Mutating a minibinder against a hydrogenase maturation protease

The target is a hydrogenase maturation protease from Gammaproteobacteria: MRVIAVGSPFGADRVAWHAAEWLGAELPDVEVVCLDRPGSALIPWLEESVVLLDALRAEGQPGQIRRLDLAELADPGQINAVHGFGVAQALALAQALGELPQRLLLLGIVIDAATPSPPELDGAALLAQLEAWQRGAINPAIK

The starting binder, which is the first baseline: KRRKINEEVLIEFISEIPDSFDDDEDVDFYLDFLEDVYYIYKKKEEKDDRKKRVLRIIELLIEFIKERREERRN

Predicted starting complex, target first:
């Protein structure tokens, strides 16, 4: 399983990097990649099982973890993922080329647009999302 | 399988590229993105026919977008 976080070394959207780094420390079998740009940079890292993290400008508690679908991410009117457009285009091209991960989890981490620093990470919520995904989003090939 | 090029999905991807040339930032985004992906694939150590097909598809997408931009300017 690879965790890919899109964000920056500074500012509120560093929260995705913090989450990925935290997961790498908590879960020794997880490979972590932190990217500072969306789009094409994502392509080399797409493997069979991927968790993708991005900051989400949304109403809610800063640090709240939300599961996203690919369709939401592709719709520019429905989602305020900080890097959503570039991520959506990279995943759409990967799908066309037969390189979309077989198991894909998209998580948004809520940030307050008015706050320049990342919120505190809800590590328990993040782990709960990963565990639920491993149980509930069962790949049909496992049946 | 997962490595198979899906022409139907590729057509959908093409259809999501803006059909208007009024927004240069969208065109520049797609060109920068596709040129980067082309470079990524060109640097891969794999030397099979799939790599060649992927590179050709990306070249055609880039050419398609450049032609749309040129039509707007004419």

Every structure and every effect on binding described here is computed by a model, not measured.

What do R3G, V9K and D36E do together? The binder's Arg3 makes a backbone hydrogen bond to target Gly98, Val9 lies against target Gln95 and Ala96, and Asp36 hydrogen-bonds to target Ser40.

Prediction: Computed binding goes up, and this mutant becomes the baseline. All three positions keep those partners, and Glu36 adds a salt bridge to target Arg37. Its longer reach may help, though no mutation is tested alone.

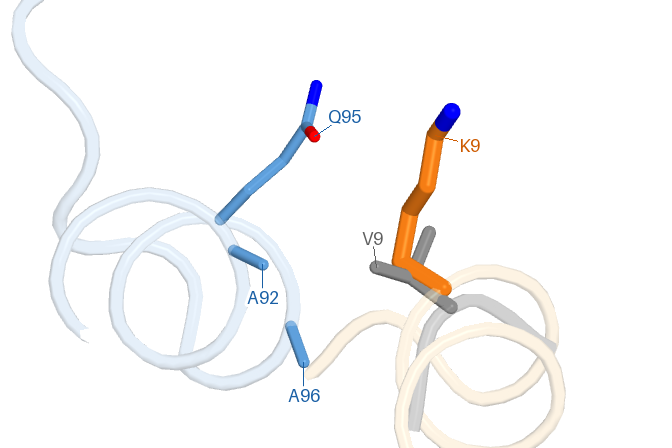
V9K beside target Ala92, Gln95 and Ala96, with the old side chain gray, the new one orange and the target's residues blue. Only one of the repeated predictions is pictured each time, with dashes for its possible hydrogen bonds; a bond that most other predictions lack is treated as absent in the text.

How does the binder respond to K4R and F29P? Its Lys4 grazes target Leu97 and Gly98, while Phe29, in the second helix, rests on target Phe85 and Gln89.

Prediction: The pair is predicted to be neutral, so the baseline stays. Arg4 remains peripheral and positive, and Pro29 meets target His83 and Phe85. Proline often disrupts helices, but this position seems able to manage without an aromatic ring.

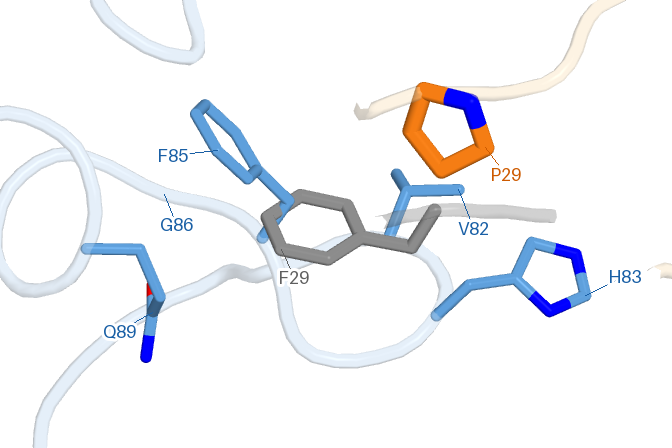
F29P with target His83, Phe85, Gly86 and Gln89.

What about K4T, I5Y and F13L? In the binder's opening loop, Lys4 brushes target Leu97 and Gly98, and Ile5 leans on Leu97. Phe13, in the first helix, covers target Ala92 and Leu93.

Prediction: Predicted affinity falls steeply. The model finds no reliable placement for this mutant, leaving no new contacts to read. Leucine may be too small to replace the ring, but either loop mutation could also be responsible.

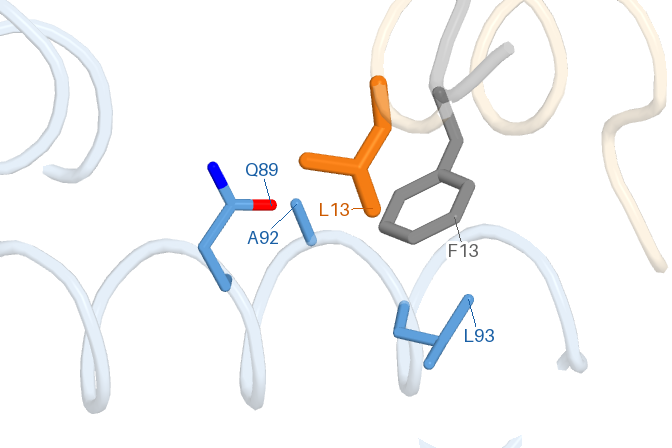
F13L with target Gln89, Ala92 and Leu93.

Do E36M and L61R change anything? The binder's Glu36 bonds to target Arg37 and Ser40, and Leu61, in the third helix, only skims target Leu93.

Prediction: The mutations are predicted to be tolerated, with no real gain, and are not kept. The binder shifts, Met36 settles against target Ser40, Ile43 and Pro44, and Arg61 has no lasting partner. Nonpolar packing may make up for the lost salt bridge.

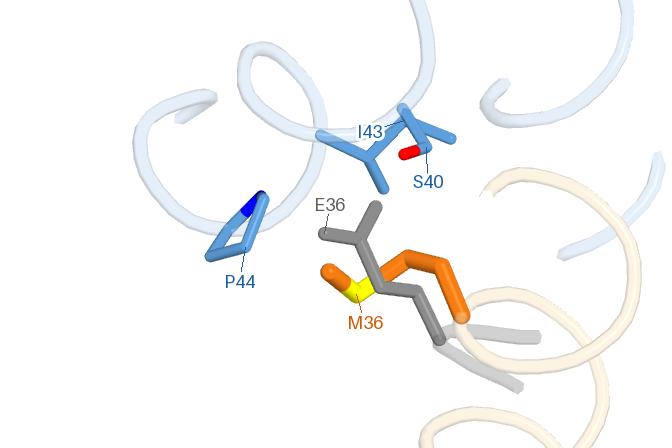
E36M with target Ser40, Ile43 and Pro44, the old binder overlaid on the new pose.

What happens with F29Y, Y30R and F33Y? Binder Phe29 touches target Phe85 and Gln89, Tyr30 touches Gln89, and Phe33 nestles among target Gly39, Ser40, Gln89, Ala90 and Leu93.

Prediction: By the model, this mutant is far less likely to bind. Its position on the target is uncertain. A hydroxyl at 33 could be hard to bury in so snug a site, and arginine replaces a ring with a charge at 30, but the effects cannot be separated.

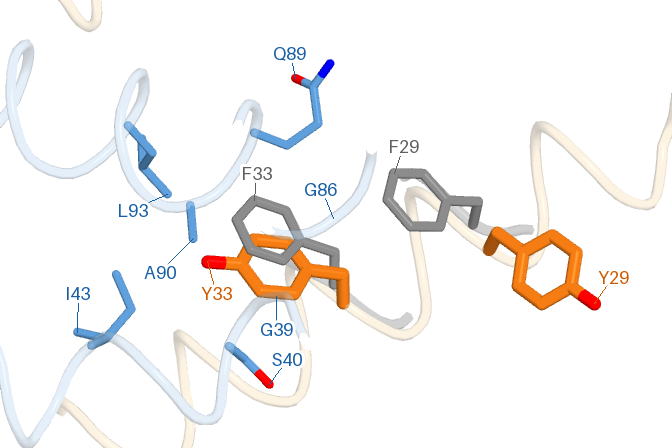
F33Y and F29Y with target Gly39, Ser40, Gln89, Ala90 and Leu93, the mutant overlaid on the baseline's pose.

And K4V with K9V? The binder's Lys4 sits at the fringe of target Leu97 and Gly98, and Lys9 lies along target Gln95 and Ala96.

Prediction: Computed binding goes down sharply. The valines touch much the same residues as the lysines, so the contacts do not explain the drop. Losing positive charge near an acidic part of the target is one possibility.

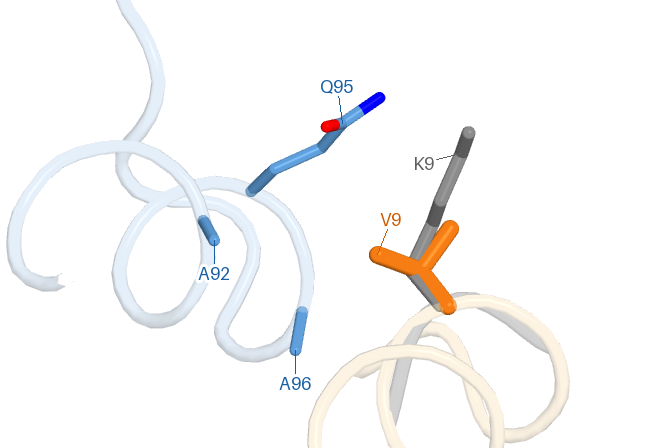
K9V with target Ala92, Gln95 and Ala96.

How do K9Y and F13L fare? These neighbors on the binder's first helix face the same target helix, Lys9 at Gln95 and Ala96, and Phe13 at Ala92 and Leu93.

Prediction: The combination is predicted to be severely damaging. No dependable complex emerges. A second large loss involving F13L suggests that the ring matters, although removing Lys9 has also accompanied one.

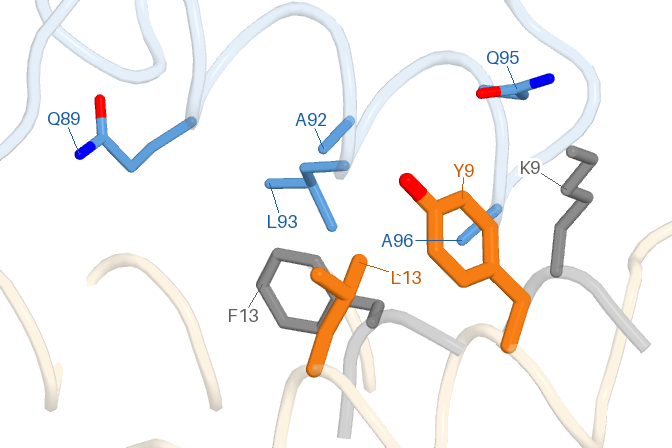
K9Y and F13L with target Ala92, Leu93, Gln95 and Ala96.

What follows from N6D and F13Y? The binder's Asn6 touches target Ala96 and shares a backbone hydrogen bond with it, while Phe13 sits on target Ala92 and Leu93.

Prediction: There is a large fall in predicted affinity. Asp6 and Tyr13 preserve those contacts, which leaves the cause unclear. An added charge or hydroxyl may be costly against this nonpolar surface.

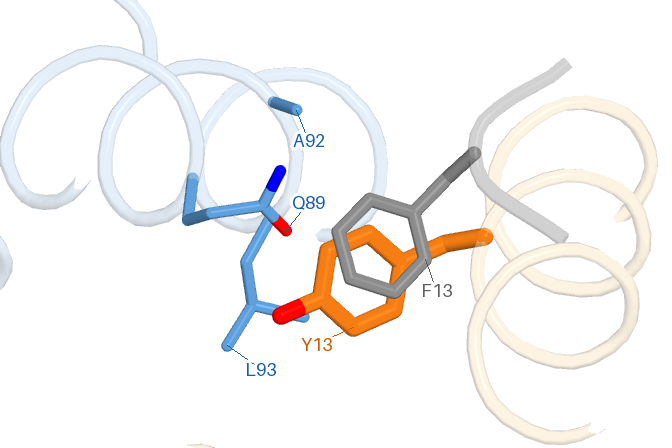
F13Y with target Gln89, Ala92 and Leu93.

What is the effect of F33L and I40R? Both are on the binder's second helix, where Phe33 contacts target Gly39, Ser40, Gln89, Ala90 and Leu93, and Ile40 contacts target Ser40, Ile43 and Pro44.

Prediction: The pair is predicted to be beneficial and is carried forward. Leu33 trades target Ser40 for Ile43, and Arg40 retains only Pro44. Binder Tyr30 gains a hydrogen bond to target Gln89, while Glu36 loses its polar bonds. The smaller leucine may let the helix seat better, though arginine could share the credit.

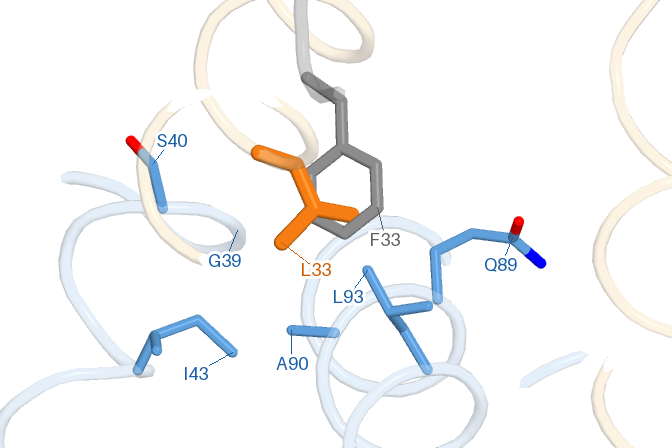
F33L with target Gly39, Ser40, Ile43, Gln89, Ala90 and Leu93.

Where do K1V, E36D and R40E lead? Binder Lys1 hydrogen-bonds to the backbone of target Glu47, Glu36 now lies across target Ser40, Ile43 and Pro44, and Arg40 touches Pro44.

Prediction: The model rates this mutant less likely to bind. Val1 merely brushes target Gly98, Glu40 stays on Pro44, and Asp36 forms a salt bridge with target Arg37 but leaves Ile43 and Pro44. The bridge evidently is not enough, perhaps because packing is lost and the binder grows more negative.

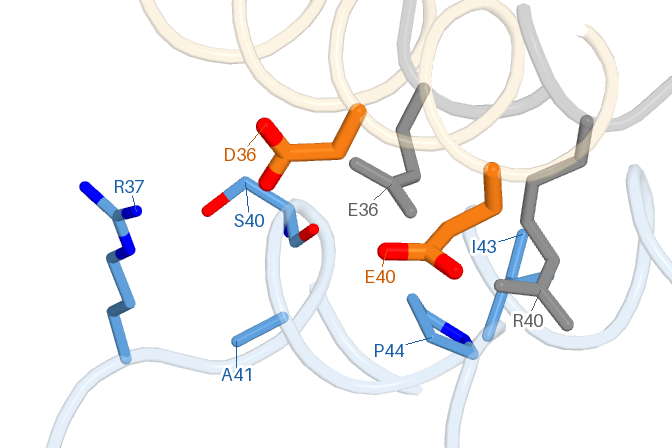
E36D and R40E with target Arg37, Ser40, Ile43 and Pro44.

What comes of Y41M and R72L? The binder's Tyr41 rests on target Leu97 and Glu99 and hydrogen-bonds to the Leu97 backbone. Arg72, near the binder's end, makes no regular contact.

Prediction: Predicted affinity rises, making this the new baseline. Met41 keeps only the packing on target Leu97, and Leu72 stays off the interface. Flexible, nonpolar methionine may fit that leucine well enough to spare the hydrogen bond, but an indirect effect of R72L remains possible.

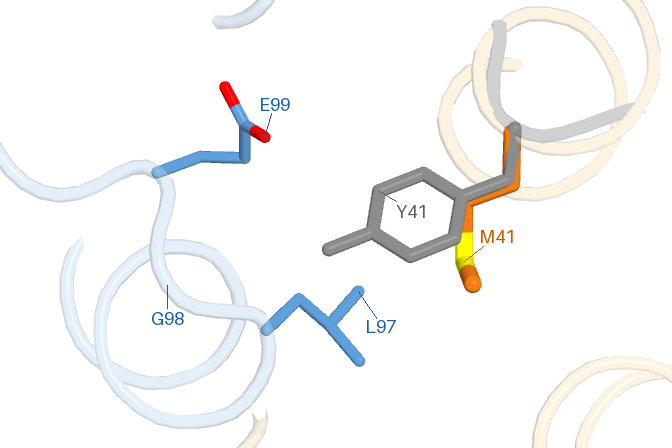
Y41M with target Leu97, Gly98 and Glu99.

What do K9E, L10A and Y30F do? Binder Lys9 and Leu10 both touch target Ala96, and Tyr30 hydrogen-bonds to target Gln89.

Prediction: Together they are predicted to be strongly deleterious. The model cannot settle on a binding arrangement. The mutant reverses a charge, shrinks a nonpolar side chain and removes a hydroxyl, and any of these could contribute.

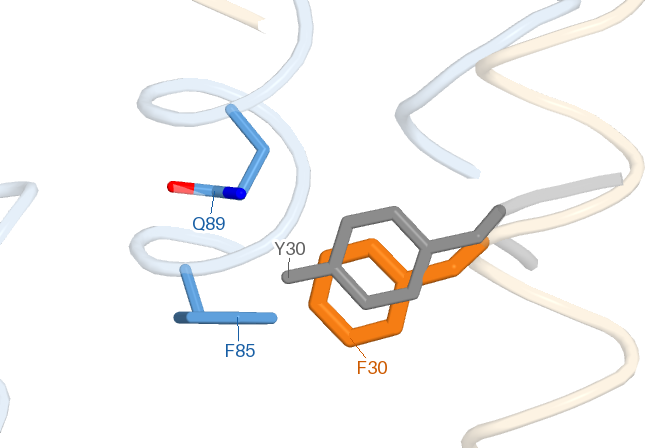
Y30F with target Phe85 and Gln89, the mutant overlaid on the baseline's pose.

How about Y30F alongside Y39K? The binder's Tyr30 has its hydrogen bond to target Gln89, whereas Tyr39 has no consistent partner on the target.

Prediction: Computed binding goes down by a wide margin. Phe30 lies on target Phe85, Lys39 remains out of contact, and binder Glu36 and Val37 lose target Ile43. The missing hydroxyl is the likelier cause, since phenylalanine cannot make the bond to Gln89.

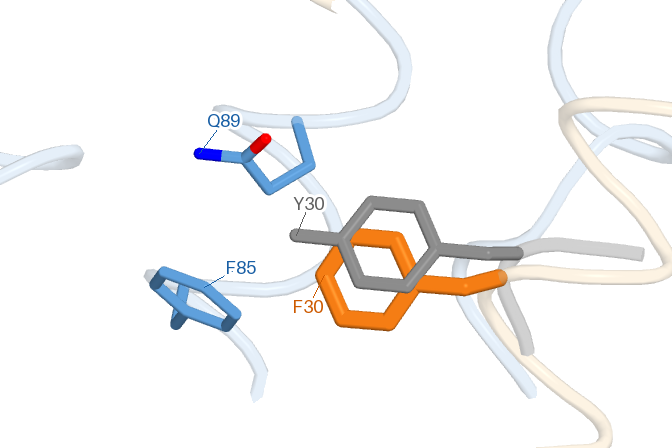
Y30F with target Phe85 and Gln89.

What if Y30F comes with D28E and D48P? Of the three original binder residues, only Tyr30 engages the target, at Gln89. Asp28 is in the second helix and Asp48 in the loop after it.

Prediction: Predicted affinity falls. Phe30 again meets target Phe85, and neither Glu28 nor Pro48 gains a stable contact. This also points to the hydroxyl, though the contacts do not show why the loss is milder.

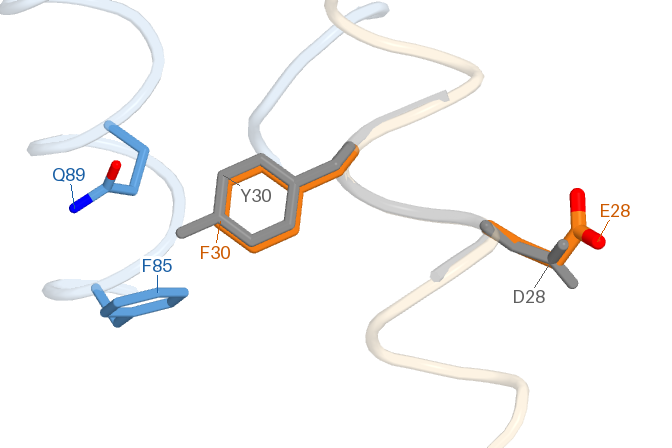
Y30F and D28E with target Phe85 and Gln89.

And when Y30F is paired with V54T? Binder Tyr30 bonds to target Gln89, and Val54, in the third helix, lightly touches target Leu97.

Prediction: This mutant is much less likely to bind, by the model. Phe30 touches target Phe85 and Gln89 without the hydrogen bond, Thr54 loses Leu97, and binder Leu33, Glu36 and Val37 all leave target Ile43. Although Y30F is never tested alone, its recurring losses suggest that the hydroxyl helps position the second helix.

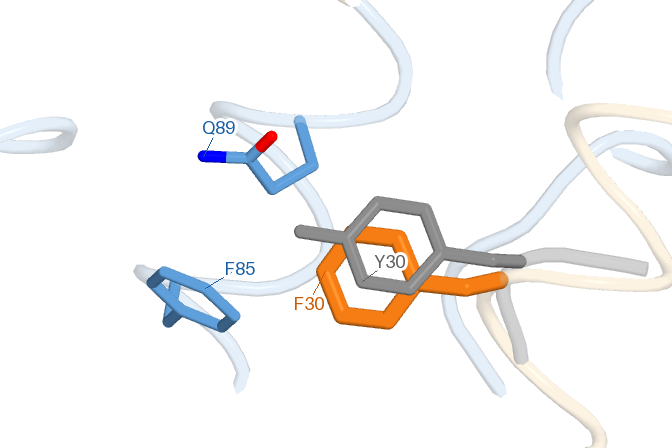
Y30F with target Phe85 and Gln89.

What do K1S and L61R bring? The binder's Lys1 just reaches target Gly98, and Leu61 has no persistent contact with the target.

Prediction: They are predicted to be damaging. Ser1 grazes target Gln102, and Arg61 finds no partner. Binder Arg2 loses its salt bridge to target Glu99, and the first helix loses packing at Lys9 and Phe13. L61R was tolerated earlier in a different background, which tentatively points to the loss of Lys1.

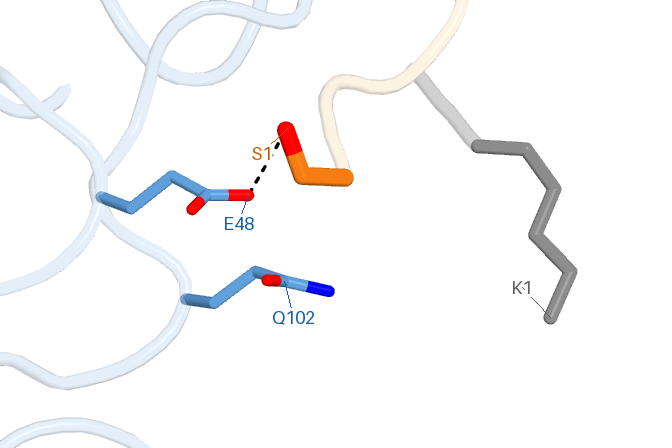
K1S with target Glu48 and Gln102, the old binder overlaid on the new pose.

What is the result of S20K, V37G and E67R? Binder Val37 fits among target Ile43, Leu93 and Leu97, while Ser20 and Glu67 lie outside the interface.

Prediction: Computed binding goes down heavily. The binder shifts, Gly37 offers only a backbone hydrogen bond to target Ser40, and binder Tyr30 loses its bond to target Gln89. Lys20 and Arg67 make no regular contact. Glycine is the likely cause, as it removes a packed side chain and tends to destabilize helices.

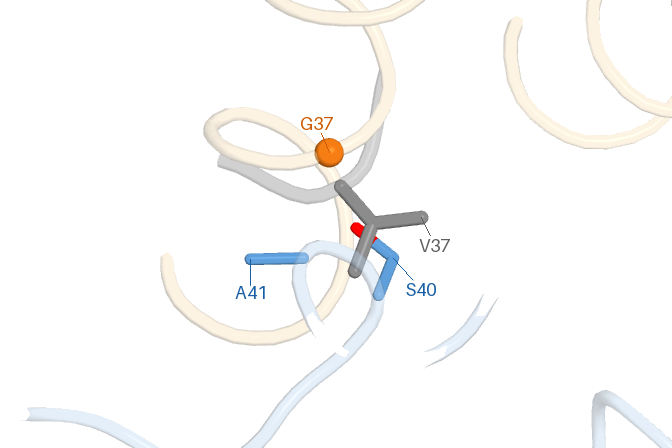
V37G with target Ser40 and Ala41, the old binder overlaid on the new pose.

The best design carries R3G, V9K, F33L, D36E, I40R, Y41M and R72L. Its modelled interface is confident, and its computed binding is far above that of the starting binder.

Its sequence: KRGKINEEKLIEFISEIPDSFDDDEDVDFYLDLLEEVYYRMKKKEEKDDRKKRVLRIIELLIEFIKERREELRN

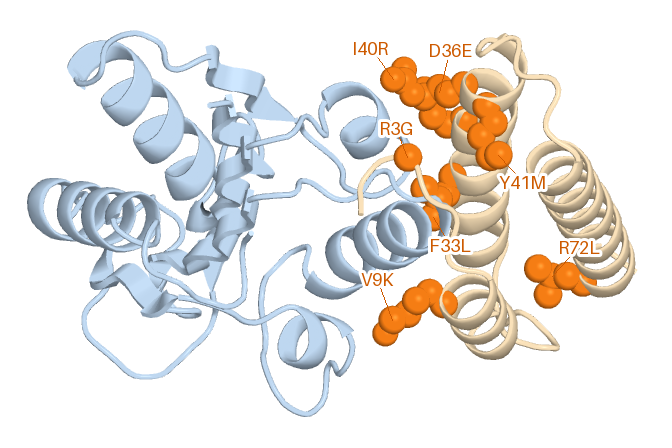
The final complex, with the target pale blue, the binder pale orange and side chains that differ from the start as orange spheres.

What does this target want from a binder? The predictions favor nonpolar side chains over target Ile43, Ala92, Leu93 and Leu97: phenylalanine at binder position 13, leucine at 33, valine at 37 and methionine at 41. They also favor tyrosine at 30, whose hydroxyl bonds to target Gln89. Position 29 seems more forgiving, and at 36 a long side chain that can lie across target Ser40, Ile43 and Pro44 looks suitable.

Around that core, the modelled binder holds the backbone of target Gly98 and Ala96 through Gly3 and Asn6, and pairs Arg2 and Lys44 with target Glu99. The predictions lean toward keeping positive residues at binder positions 1, 4, 9 and 40. They disfavor leucine or tyrosine at 13, loss of the hydroxyl at 30 and glycine at 37, and possibly tyrosine at 33. Because every mutant combines mutations, each of these preferences is an inference.